The target is an SRPBCC domain-containing protein from Sporosarcina.

Target sequence: MKTNSKSILIKKDLETVWNAIANDEVFSIWYAPGSKWNIPIFKAGEQATFTLMPSSYNDLKKEESMTMKFTIKEVVQNQKISYYWDSNQILFSIELSSEPDGTRVEFNQEGFAYSLANLNAYLENQELPYS

Starting nanobody, numbered sequentially along the chain: QVQLVESGGGLVQPGGSLRLSCAASGFTISDYLMGWYRQAPGKQRELVARFLLGSSAYYADSVKGRFTISGDNAKNTVYLQMNSLKPEDTAVYYCNAREVSPDPYYPGPHYWGQGTQVTVSS

Here is the predicted structure of the unmutated complex.
């Protein structure tokens, strides 16, 4: 049974961690390898999309994908990005905070523990554990 | 509470057409991965067509070009238009819904209707 963790402590400074989130190419690498975020402008009111592709973690067929559309609510440099899922207005957010031993990265929802583990591995130049 | 009610099945001759309907309640179909599966006697349930409304649809190779999945948000209803029916299409057809989320690692549970019989026979 999987533990539900909303956060991880990463032994890197705020700016280093932020740069891995506030870049859609890098975000795509760790969030869900093989799937893609498209976020041309990291600014409130701008559109973001996430396209989920087939993987060993879902039952999508080889030629199947699904694209979810979001509207960015808030971007605060080195601190926070939040976005609404357009279809139902549910808010998602990623917040950074300083701790003595690094940067805490927290989603406002459970279910992102694997993505967080990938982020940590990416920043440590290690193979992603959930690709 | 999630409910899915299929209708539109029946007996049809090869080459004929049917349109299946799936009326959904307890959720909005645009928030769910909506699909049609079928199960013939003695066989496993197989995916026929599936989509997230507003995204492109998936079709099994055996039905491409003959079947079309669609949705009507105002009626909260999903359809399967089945053309050029063959005896191999004989099965119970099930509507399926799966909640979607941006979480790439936690697929939601499947919700199923009770099914509607389609029989293609001369």
């Amino acid at each position: 049974m999987k533990t539900n963790s909303k956060s991880i402590l990463i032994k890197k400074d705020l700016e280093t961690v932020w740069n891995a989130i506030a870049n859609d190419e890098v975000f795509s690498i760790w969030y869900a390898p093989g799937s893609k975020w498209n976020i041309p402008i990291f600014k409130a009111g701008e559109q973001a999309t996430f396209t989920l592709m087939p993987s060993s973690y879902n039952d999508l067929k080889k030629e199947e994908s699904m694209t979810m559309k979001f509207t960015i609510k808030e971007v605060v440099q080195n601190q926070k990005i939040s976005y609404y899922w357009d279809s139902n207005q549910i808010l998602f957010s990623i917040e950074l905070s300083s701790e003595p031993d690094g940067t805490r990265v927290e989603f406002n929802q459970e279910g992102f523990a694997y993505s967080l583990a990938n982020l940590n591995a990416y920043l440590e130049n290690q193979e992603l554990p959930y690709s | 509470q999630v409910q899915l009610v299929e209708s539109g099945g029946g007996l049809v001759q090869p080459g004929g057409s049917l349109r299946l309907s799936c009326a959904a309640s307890g959720f909005t179909i645009s928030d769910y991965l909506m699909g049609w599966y079928r199960q013939a006697p003695g066989k496993q349930r197989e995916l026929v067509a599936r989509f997230l409304l507003g995204s492109s649809a998936y079709y099994a190779d055996s039905v491409k070009g003959r079947f079309t999945i669609s949705g009507d948000n105002a009626k909260n209803t999903v359809y399967l238009q089945m053309n050029s029916l063959k005896p191999e299409d004989t099965a119970v057809y099930y509507c399926n819904a799966r909640e979607v989320s941006p979480d790439p690692y936690y697929p939601g549970p499947h919700y199923w209707g009770q099914g509607t019989q389609v029989t293609v026979s001369s």

All structures and effects on binding described here were predicted by computation, not measured in a laboratory.

## Variant 1: S30G

The first replacement, S30G, removed a CDR1 side chain that only grazed target Ser87. The predicted interface was about as stable as before, so the starting design remained the parent, the best design so far and the basis for the next variant. Gly30 grazed the same residue, suggesting that the serine side chain had contributed little.

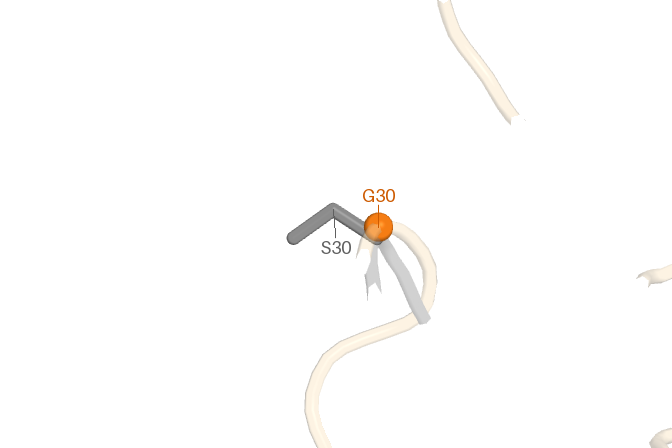
S30G, with no target residue near enough to draw; close-ups show the old side chain in gray, the new in orange and target residues in blue. These views use one predicted model apiece and draw its polar contacts as dashes; the discussion ignores those that don't recur across predictions.

## Variant 2: S56D

S56D put a negative charge in CDR2, where Ser56 lightly brushed target Ser65. The variant was predicted to bind about as well as the parent and was not kept. Asp56 made the same faint contact, probably too peripheral to matter. Elsewhere, binder Asp61 came near the like-charged target Glu63.

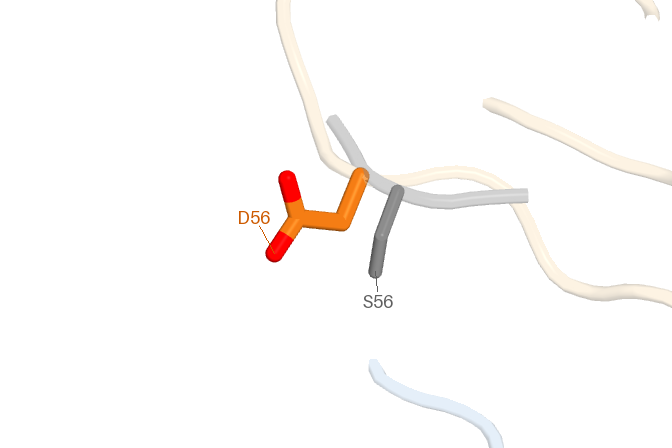
S56D, with no target residue close enough to be shown.

## Variant 3: L33I, R50G, R98S, Y106N

R50G and R98S removed two arginines that formed salt bridges with target Asp59, the first also with Glu64. L33I and Y106N changed residues resting on target Met66 and Gly111, respectively.

The target was expected to find this a far looser partner. The nanobody docked differently, with Ile33 on target Asn88, Asn106 on target Asn58, Gly50 barely reaching the target and Ser98 making no lasting contact. Losing the salt bridges may have unmoored it, though no single replacement could be blamed.

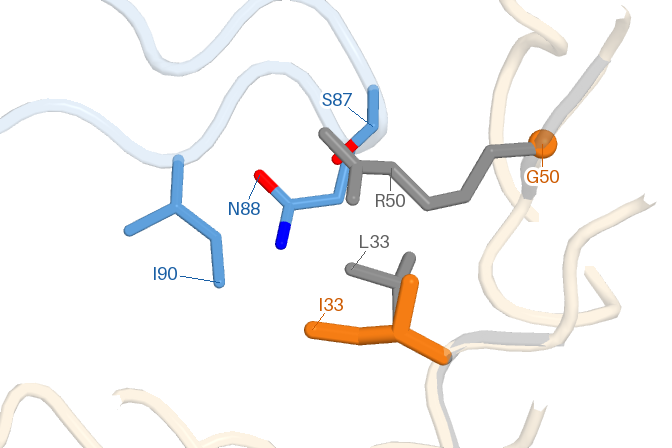
L33I and R50G near target Ser87, Asn88 and Ile90, with the parent laid onto the new pose.

## Variant 4: Y105T

Y105T shortened a CDR3 residue that lay against target Tyr57, Tyr114, Ser115 and Tyr130 and hydrogen-bonded to Asn118 and the Tyr130 backbone. The modelled interface was more stable, and this variant became the parent.

Thr105 touched only target Tyr114, and binder Arg50 lost its hold on target Asp59. However, binder Pro104 exchanged target Tyr31 for Phe112 and made a backbone hydrogen bond to Asn58. The smaller residue may have let the loop settle differently, but the contacts do not clearly explain the gain.

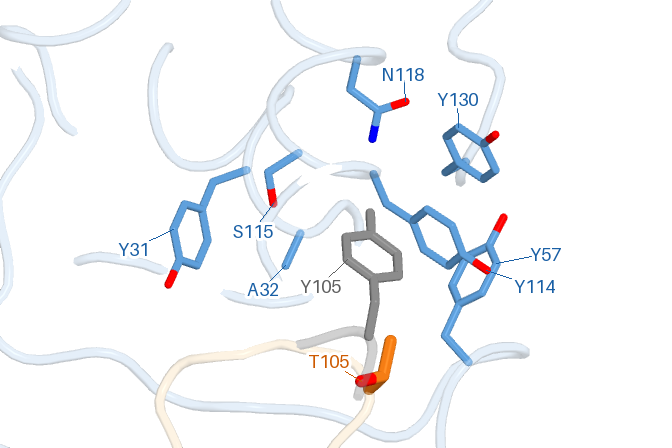
Y105T among target residues including Tyr57, Tyr114, Asn118 and Tyr130.

## Variant 5: S55A, D103R, P104R, T105N

S55A removed a CDR2 hydroxyl bonded to the backbone of target Thr67. D103R, P104R and T105N rewrote the CDR3 stretch that touched target Ala32, Asn58, Gly111, Phe112 and Tyr114. The variant was predicted to bind far less avidly than the parent.

Arg103 found hydrogen bonds to target Gln109 and Glu110, and Arg104 to target Pro33, Tyr130 and Ser131. Asn105 lay on target Tyr57, while binder Ala55 and Pro107 lost contact. The new bonds perhaps could not repay the cost of confining flexible, charged side chains.

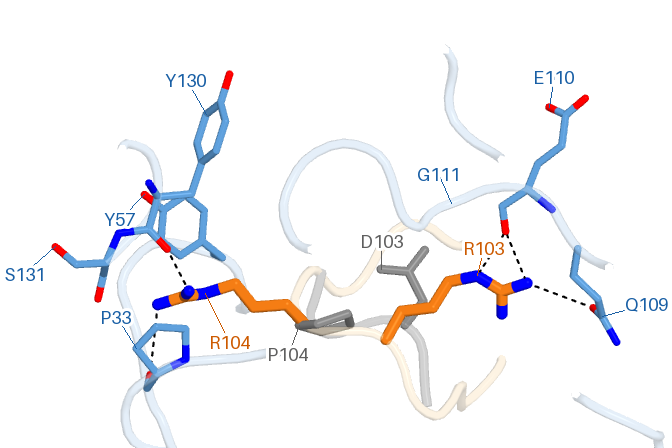
P104R and D103R with target residues including Pro33, Gln109, Glu110 and Tyr130.

## Variant 6: L52F

L52F enlarged a CDR2 residue that rested on target Met66. The model made this a looser partner for the target, and it was set aside. Phe52 spread across the target strand from Met66 to Met68, but binder Pro104 lost its bond to target Asn58 and binder Pro107 left target Leu60. The ring may have disturbed the way CDR3 sat in this parent.

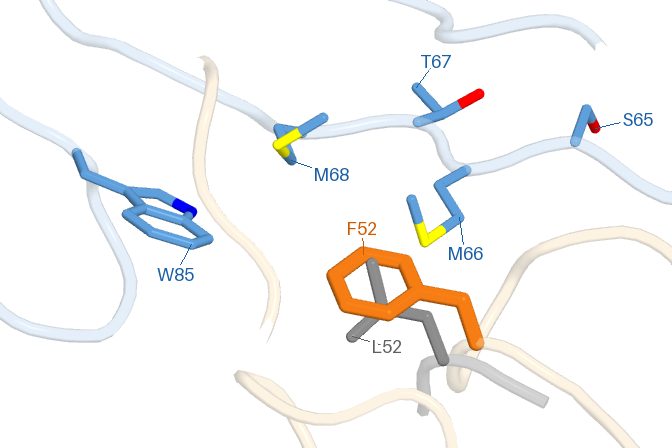
L52F beside target Ser65 to Met68 and Trp85.

## Variant 7: S30L, P102I, D103L

P102I changed a CDR3 proline nestled against target Phe70, Trp85 and Phe92. With it came S30L, near target Ser87, and D103L, on target Gly111. The computed interface was far less stable.

Ile102 kept the proline's backbone bond to target Tyr31 but traded Trp85 for Phe112. Leu30 settled on target Ser87, and Leu103 on target Gly111 and Phe112. Losing the proline's shape was one plausible cause, though it was not isolated.

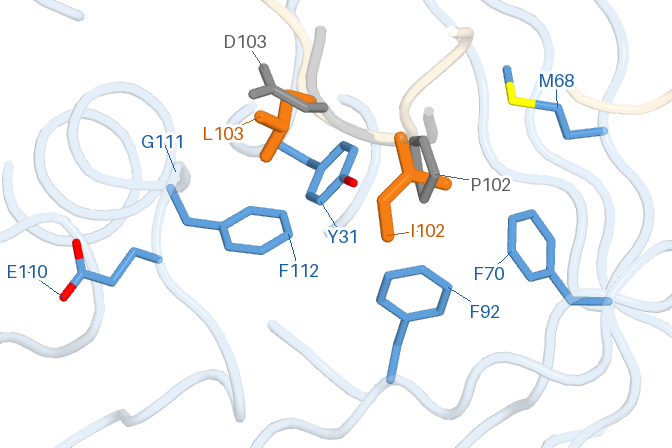
P102I and D103L with target residues including Tyr31, Phe70, Phe92 and Phe112.

## Variant 8: L33R

L33R put a positive charge in CDR1, where Leu33 leaned on target Met66. Predicted binding was far weaker than the parent's. Arg33 kept that contact and added a salt bridge to target Asp59, yet CDR3 lost contacts with target Asn58, Leu60 and Met66. In this parent, the attractive charge pair apparently came at the neighbouring loop's expense.

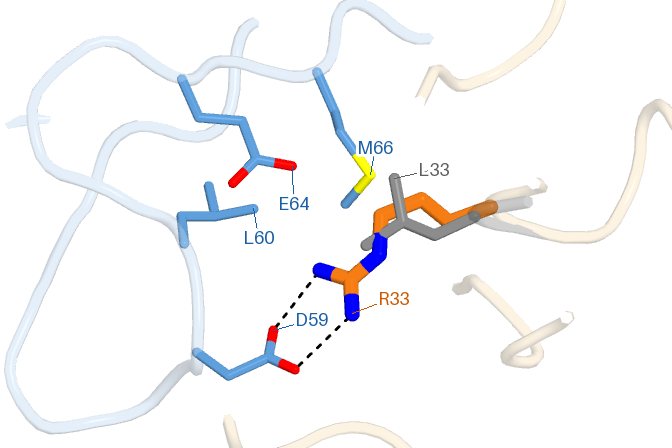
L33R beside target Asp59, Leu60, Glu64 and Met66.

## Variant 9: D103T, P104V, T105W

D103T, P104V and T105W altered the CDR3 segment lying against target Ala32, Asn58, Gly111, Phe112 and Tyr114. The target was predicted to hold this variant much more loosely.

Trp105 reached widely, touching target Tyr31, Tyr57, Tyr114 and Tyr130 among others and bonding to Ser115. Thr103 added target Phe112, while Val104 abandoned the proline's partners for target Leu52. The loop may have lost a shape that mattered more than the added surface.

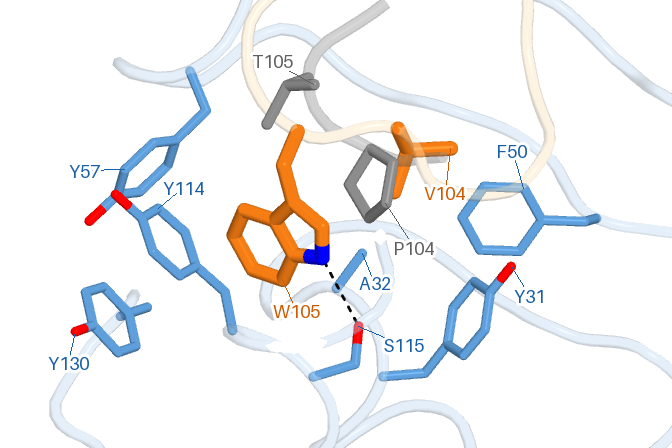
T105W and P104V with target residues including Tyr31, Tyr57, Tyr114 and Tyr130.

## Variant 10: L33R, L52F, T105Y

L33R and L52F revisited the two leucines on target Met66, while T105Y restored tyrosine where threonine touched target Tyr114. The interface was predicted to be more stable, and all three replacements passed into the new parent.

Arg33 bridged to target Asp59, Phe52 covered target Met66 to Met68, and Tyr105 regained its hydrogen bonds and its place among the target tyrosines. Taken singly, each had been unfavorable relative to the Thr105 parent. Perhaps Arg33 and Phe52 conflicted with the CDR3 arrangement that threonine supported but suited the one with tyrosine. A replacement's value can depend on its neighbours.

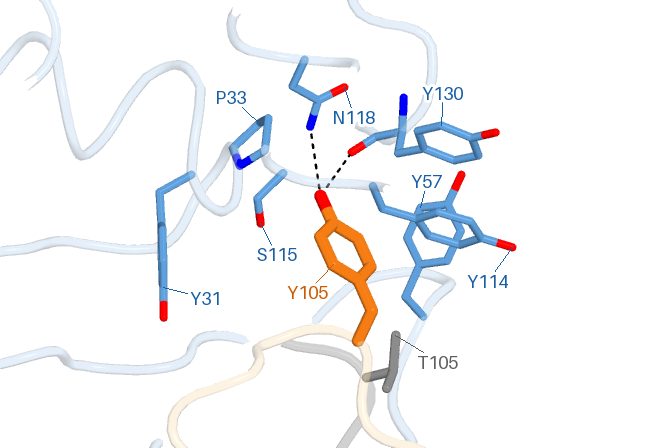
T105Y among target residues including Tyr57, Tyr114, Asn118 and Tyr130.

## Variant 11: S55V, V100I, P104R, Y105F

S55V and Y105F removed hydroxyls from residues bonded to target Thr67 and to Asn118 and Tyr130, respectively. V100I enlarged a residue on target Met66, Met68 and Trp85, and P104R replaced the proline on target Tyr31, Ala32 and Phe50. The variant was expected to bind far less avidly than the parent. It could not be placed reliably on the target, so no contacts were available to explain the loss.

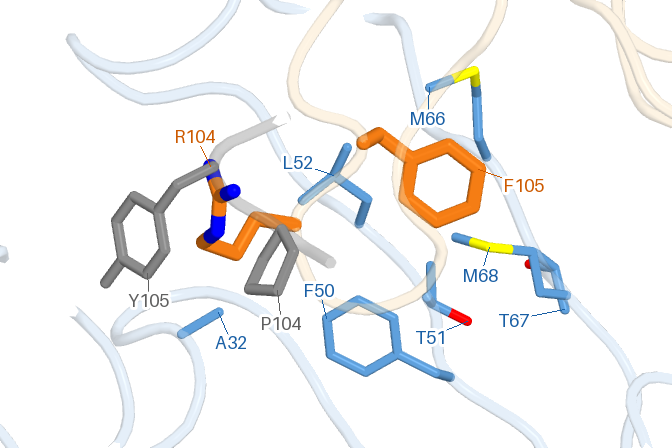
Y105F and P104R laid onto the parent's pose, with target residues including Ala32, Phe50, Leu52 and Met66.

## Variant 12: F52Y, V100Y, P102L

F52Y, V100Y and P102L enlarged residues that together covered target Met66 to Met68, Phe70, Trp85 and Phe92. The prediction was a far looser partner.

Both new tyrosines reached target Trp85, and Leu102 kept the proline's aromatic partners while adding target Phe112. Elsewhere, binder Arg33 left target Met66 and binder Asp31 lost its bond to target Ser87. The combined bulk may have overfilled this patch.

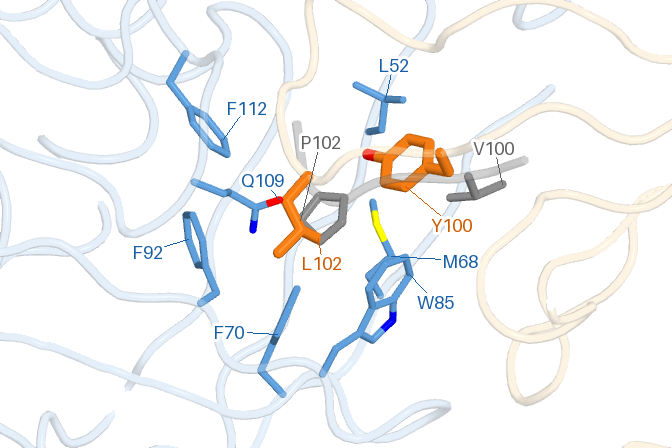
P102L and V100Y with target residues including Met68, Phe70, Trp85 and Phe92.

## Variant 13: L53S, Y58H, S101R, Y105T

L53S changed a residue without lasting contact, Y58H one on target Lys61, Glu63 and Glu64, and S101R one skimming target Met68 and Trp85. Y105T again withdrew the ring from the target tyrosines. The modelled interface was less stable.

Arg101 bonded to the backbone of target Glu110, His58 kept target Lys61 and Glu64, Ser53 grazed target Thr67, and Thr105 held only target Tyr114. Threonine may have been a poor match for binder Arg33 and Phe52, although the other replacements could also have been responsible.

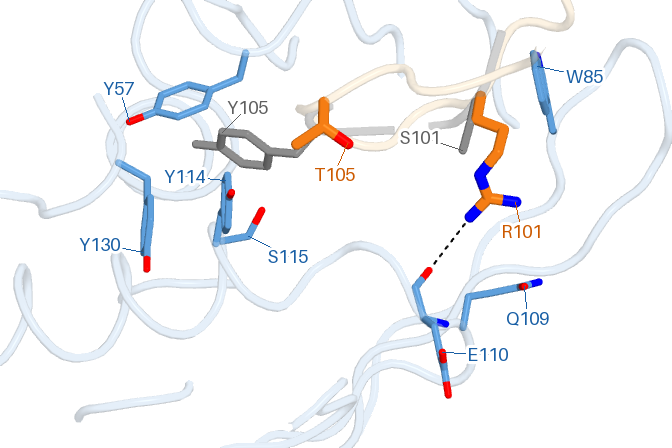
Y105T and S101R with target residues including Trp85, Glu110, Tyr114 and Tyr130.

## Variant 14: S30G, D31T, L53I, H110E

S30G and D31T altered CDR1, where Ser30 grazed target Ser87 and Asp31 hydrogen-bonded to target Ser87 and Asn88. L53I changed a residue with no steady partner, and H110E one just brushing target Asp59. The variant was predicted to bind more avidly and became the parent.

Gly30 made a backbone hydrogen bond to target Ser87, and Thr31 fitted against target Trp85, Ser87 and Asn88. Binder Ile53 and Glu110 made no lasting contact. A closer CDR1 fit was a plausible reason, but S30G alone had been neutral earlier, and the credit belonged to the set.

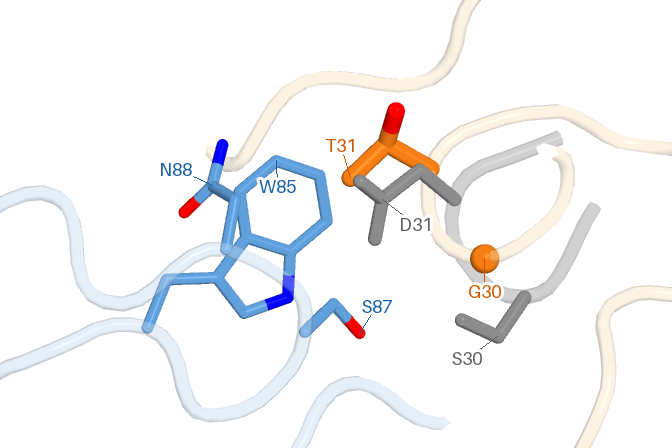
D31T and S30G beside target Trp85, Ser87 and Asn88.

## Variant 15: F52R

F52R exchanged the ring lying along target Met66 to Met68 for a charged chain. The target was expected to find this a looser partner. Arg52 hydrogen-bonded to target Ser87 and the Thr67 backbone but gave up the packing, and binder Gly30 lost its own bond to that serine. The methionines probably suited a nonpolar neighbour better.

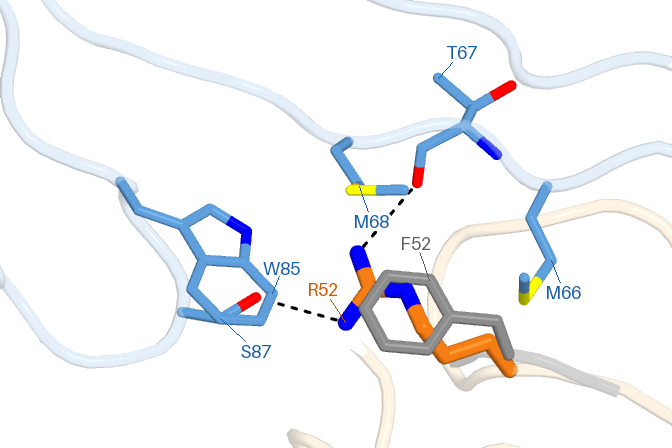
F52R with target Met66, Thr67, Met68, Trp85 and Ser87.

## Variant 16: P102E

P102E introduced an acid where proline sat against target Phe70, Trp85 and Phe92. The predicted interface was far less stable. Glu102 preserved the backbone bond to target Tyr31 but swapped Trp85 for Phe112. Burying a charge among aromatic rings was probably costly. Since variants carrying isoleucine or leucine here had also fared badly, the proline's compact, rigid shape may have mattered too.

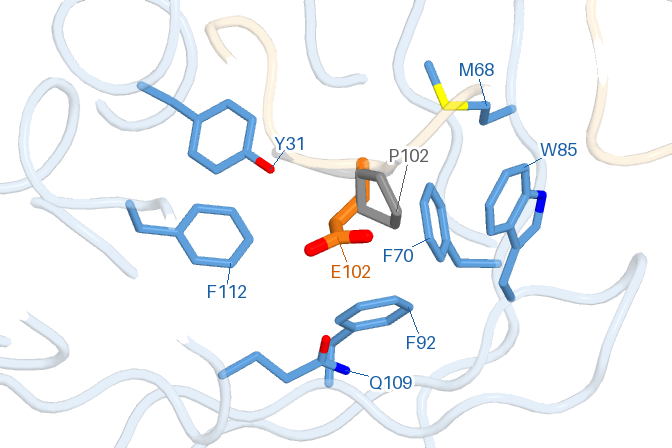
P102E among target residues including Tyr31, Phe70, Trp85 and Phe92.

## Variant 17: V100A

V100A trimmed a CDR3 residue touching target Met66, Met68 and Trp85. The variant was predicted to bind about as well as the parent, which was retained. Ala100 reached only target Met66, while binder Ser56 and Tyr58 picked up target Glu63. Either the lost packing was worth little or the small shifts elsewhere offset it.

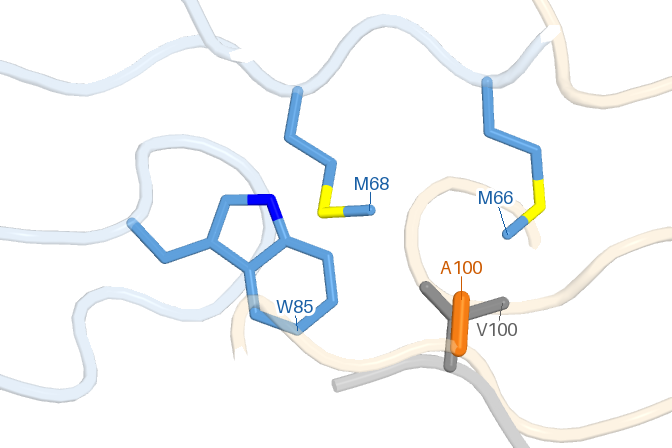
V100A beside target Met66, Met68 and Trp85.

## Variant 18: G30I, R98I, P102I, D103P

G30I changed the glycine bonded to target Ser87, and R98I removed a salt bridge to target Asp59. P102I and D103P moved the proline from its aromatic pocket to a position that touched target Phe112. The model described a much looser partner.

The pose shifted, with Ile30 on target Asn88 and Ile98 scarcely reaching target Asp59. Ile102 lost target Phe70 and the bond to Tyr31, against which binder Pro103 now rested. Disturbing a charge pair and the loop's shape together probably unseated the binder.

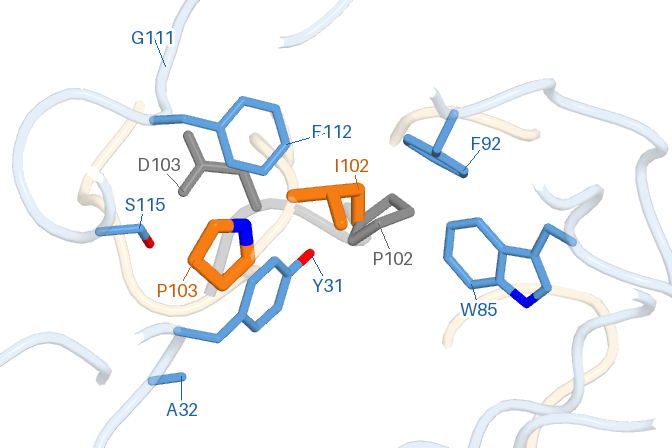
P102I and D103P with target residues including Tyr31, Trp85, Phe92 and Phe112.

## The final design and the target's preferences

Variant 14 was the best overall, with a confidently modelled interface and far better predicted binding than the start. It carried S30G, D31T, L33R, L52F, L53I and H110E.

Final sequence: QVQLVESGGGLVQPGGSLRLSCAASGFTIGTYRMGWYRQAPGKQRELVARFFIGSSAYYADSVKGRFTISGDNAKNTVYLQMNSLKPEDTAVYYCNAREVSPDPYYPGPEYWGQGTQVTVSS

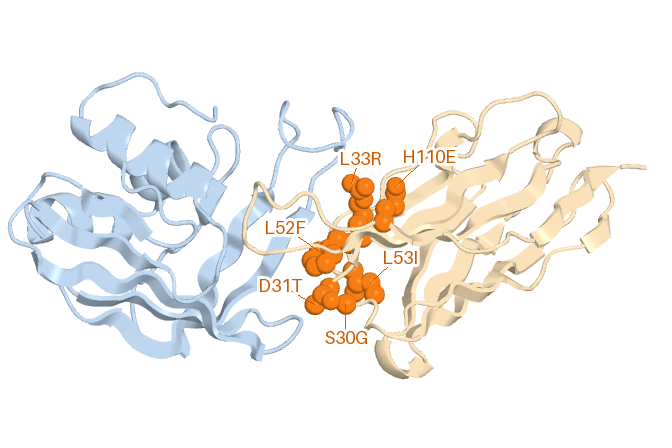
The final complex, with the target in pale blue, the binder in pale orange and side chains that differ from the start as orange spheres.

The predictions favored a compact CDR3 against the target's aromatic residues, with binder Pro102 on target Phe70, Trp85 and Phe92, and binder Pro104 on target Tyr31, Ala32 and Phe50. Every variant that replaced either proline did far worse, though only P102E was tested alone. A small nonpolar residue, valine or alanine, sufficed at binder position 100.

They also favored binder Arg33, Phe52 and Tyr105 as a set, supplying a positive charge for target Asp59, a nonpolar ring for the Met66 to Met68 strand, and a hydrogen-bonding aromatic for the target tyrosines and Asn118. Binder Arg50 and Arg98 completed the pairing with target Asp59 and Glu64, while the small Gly30 and Thr31 fitted around target Ser87.

The predictions argued against putting charge at binder positions 52 or 102, stripping the arginines that faced the acidic loop, and crowding the hydrophobic patch with several larger residues. Added contacts alone were a poor guide, since they often came with losses elsewhere in the interface.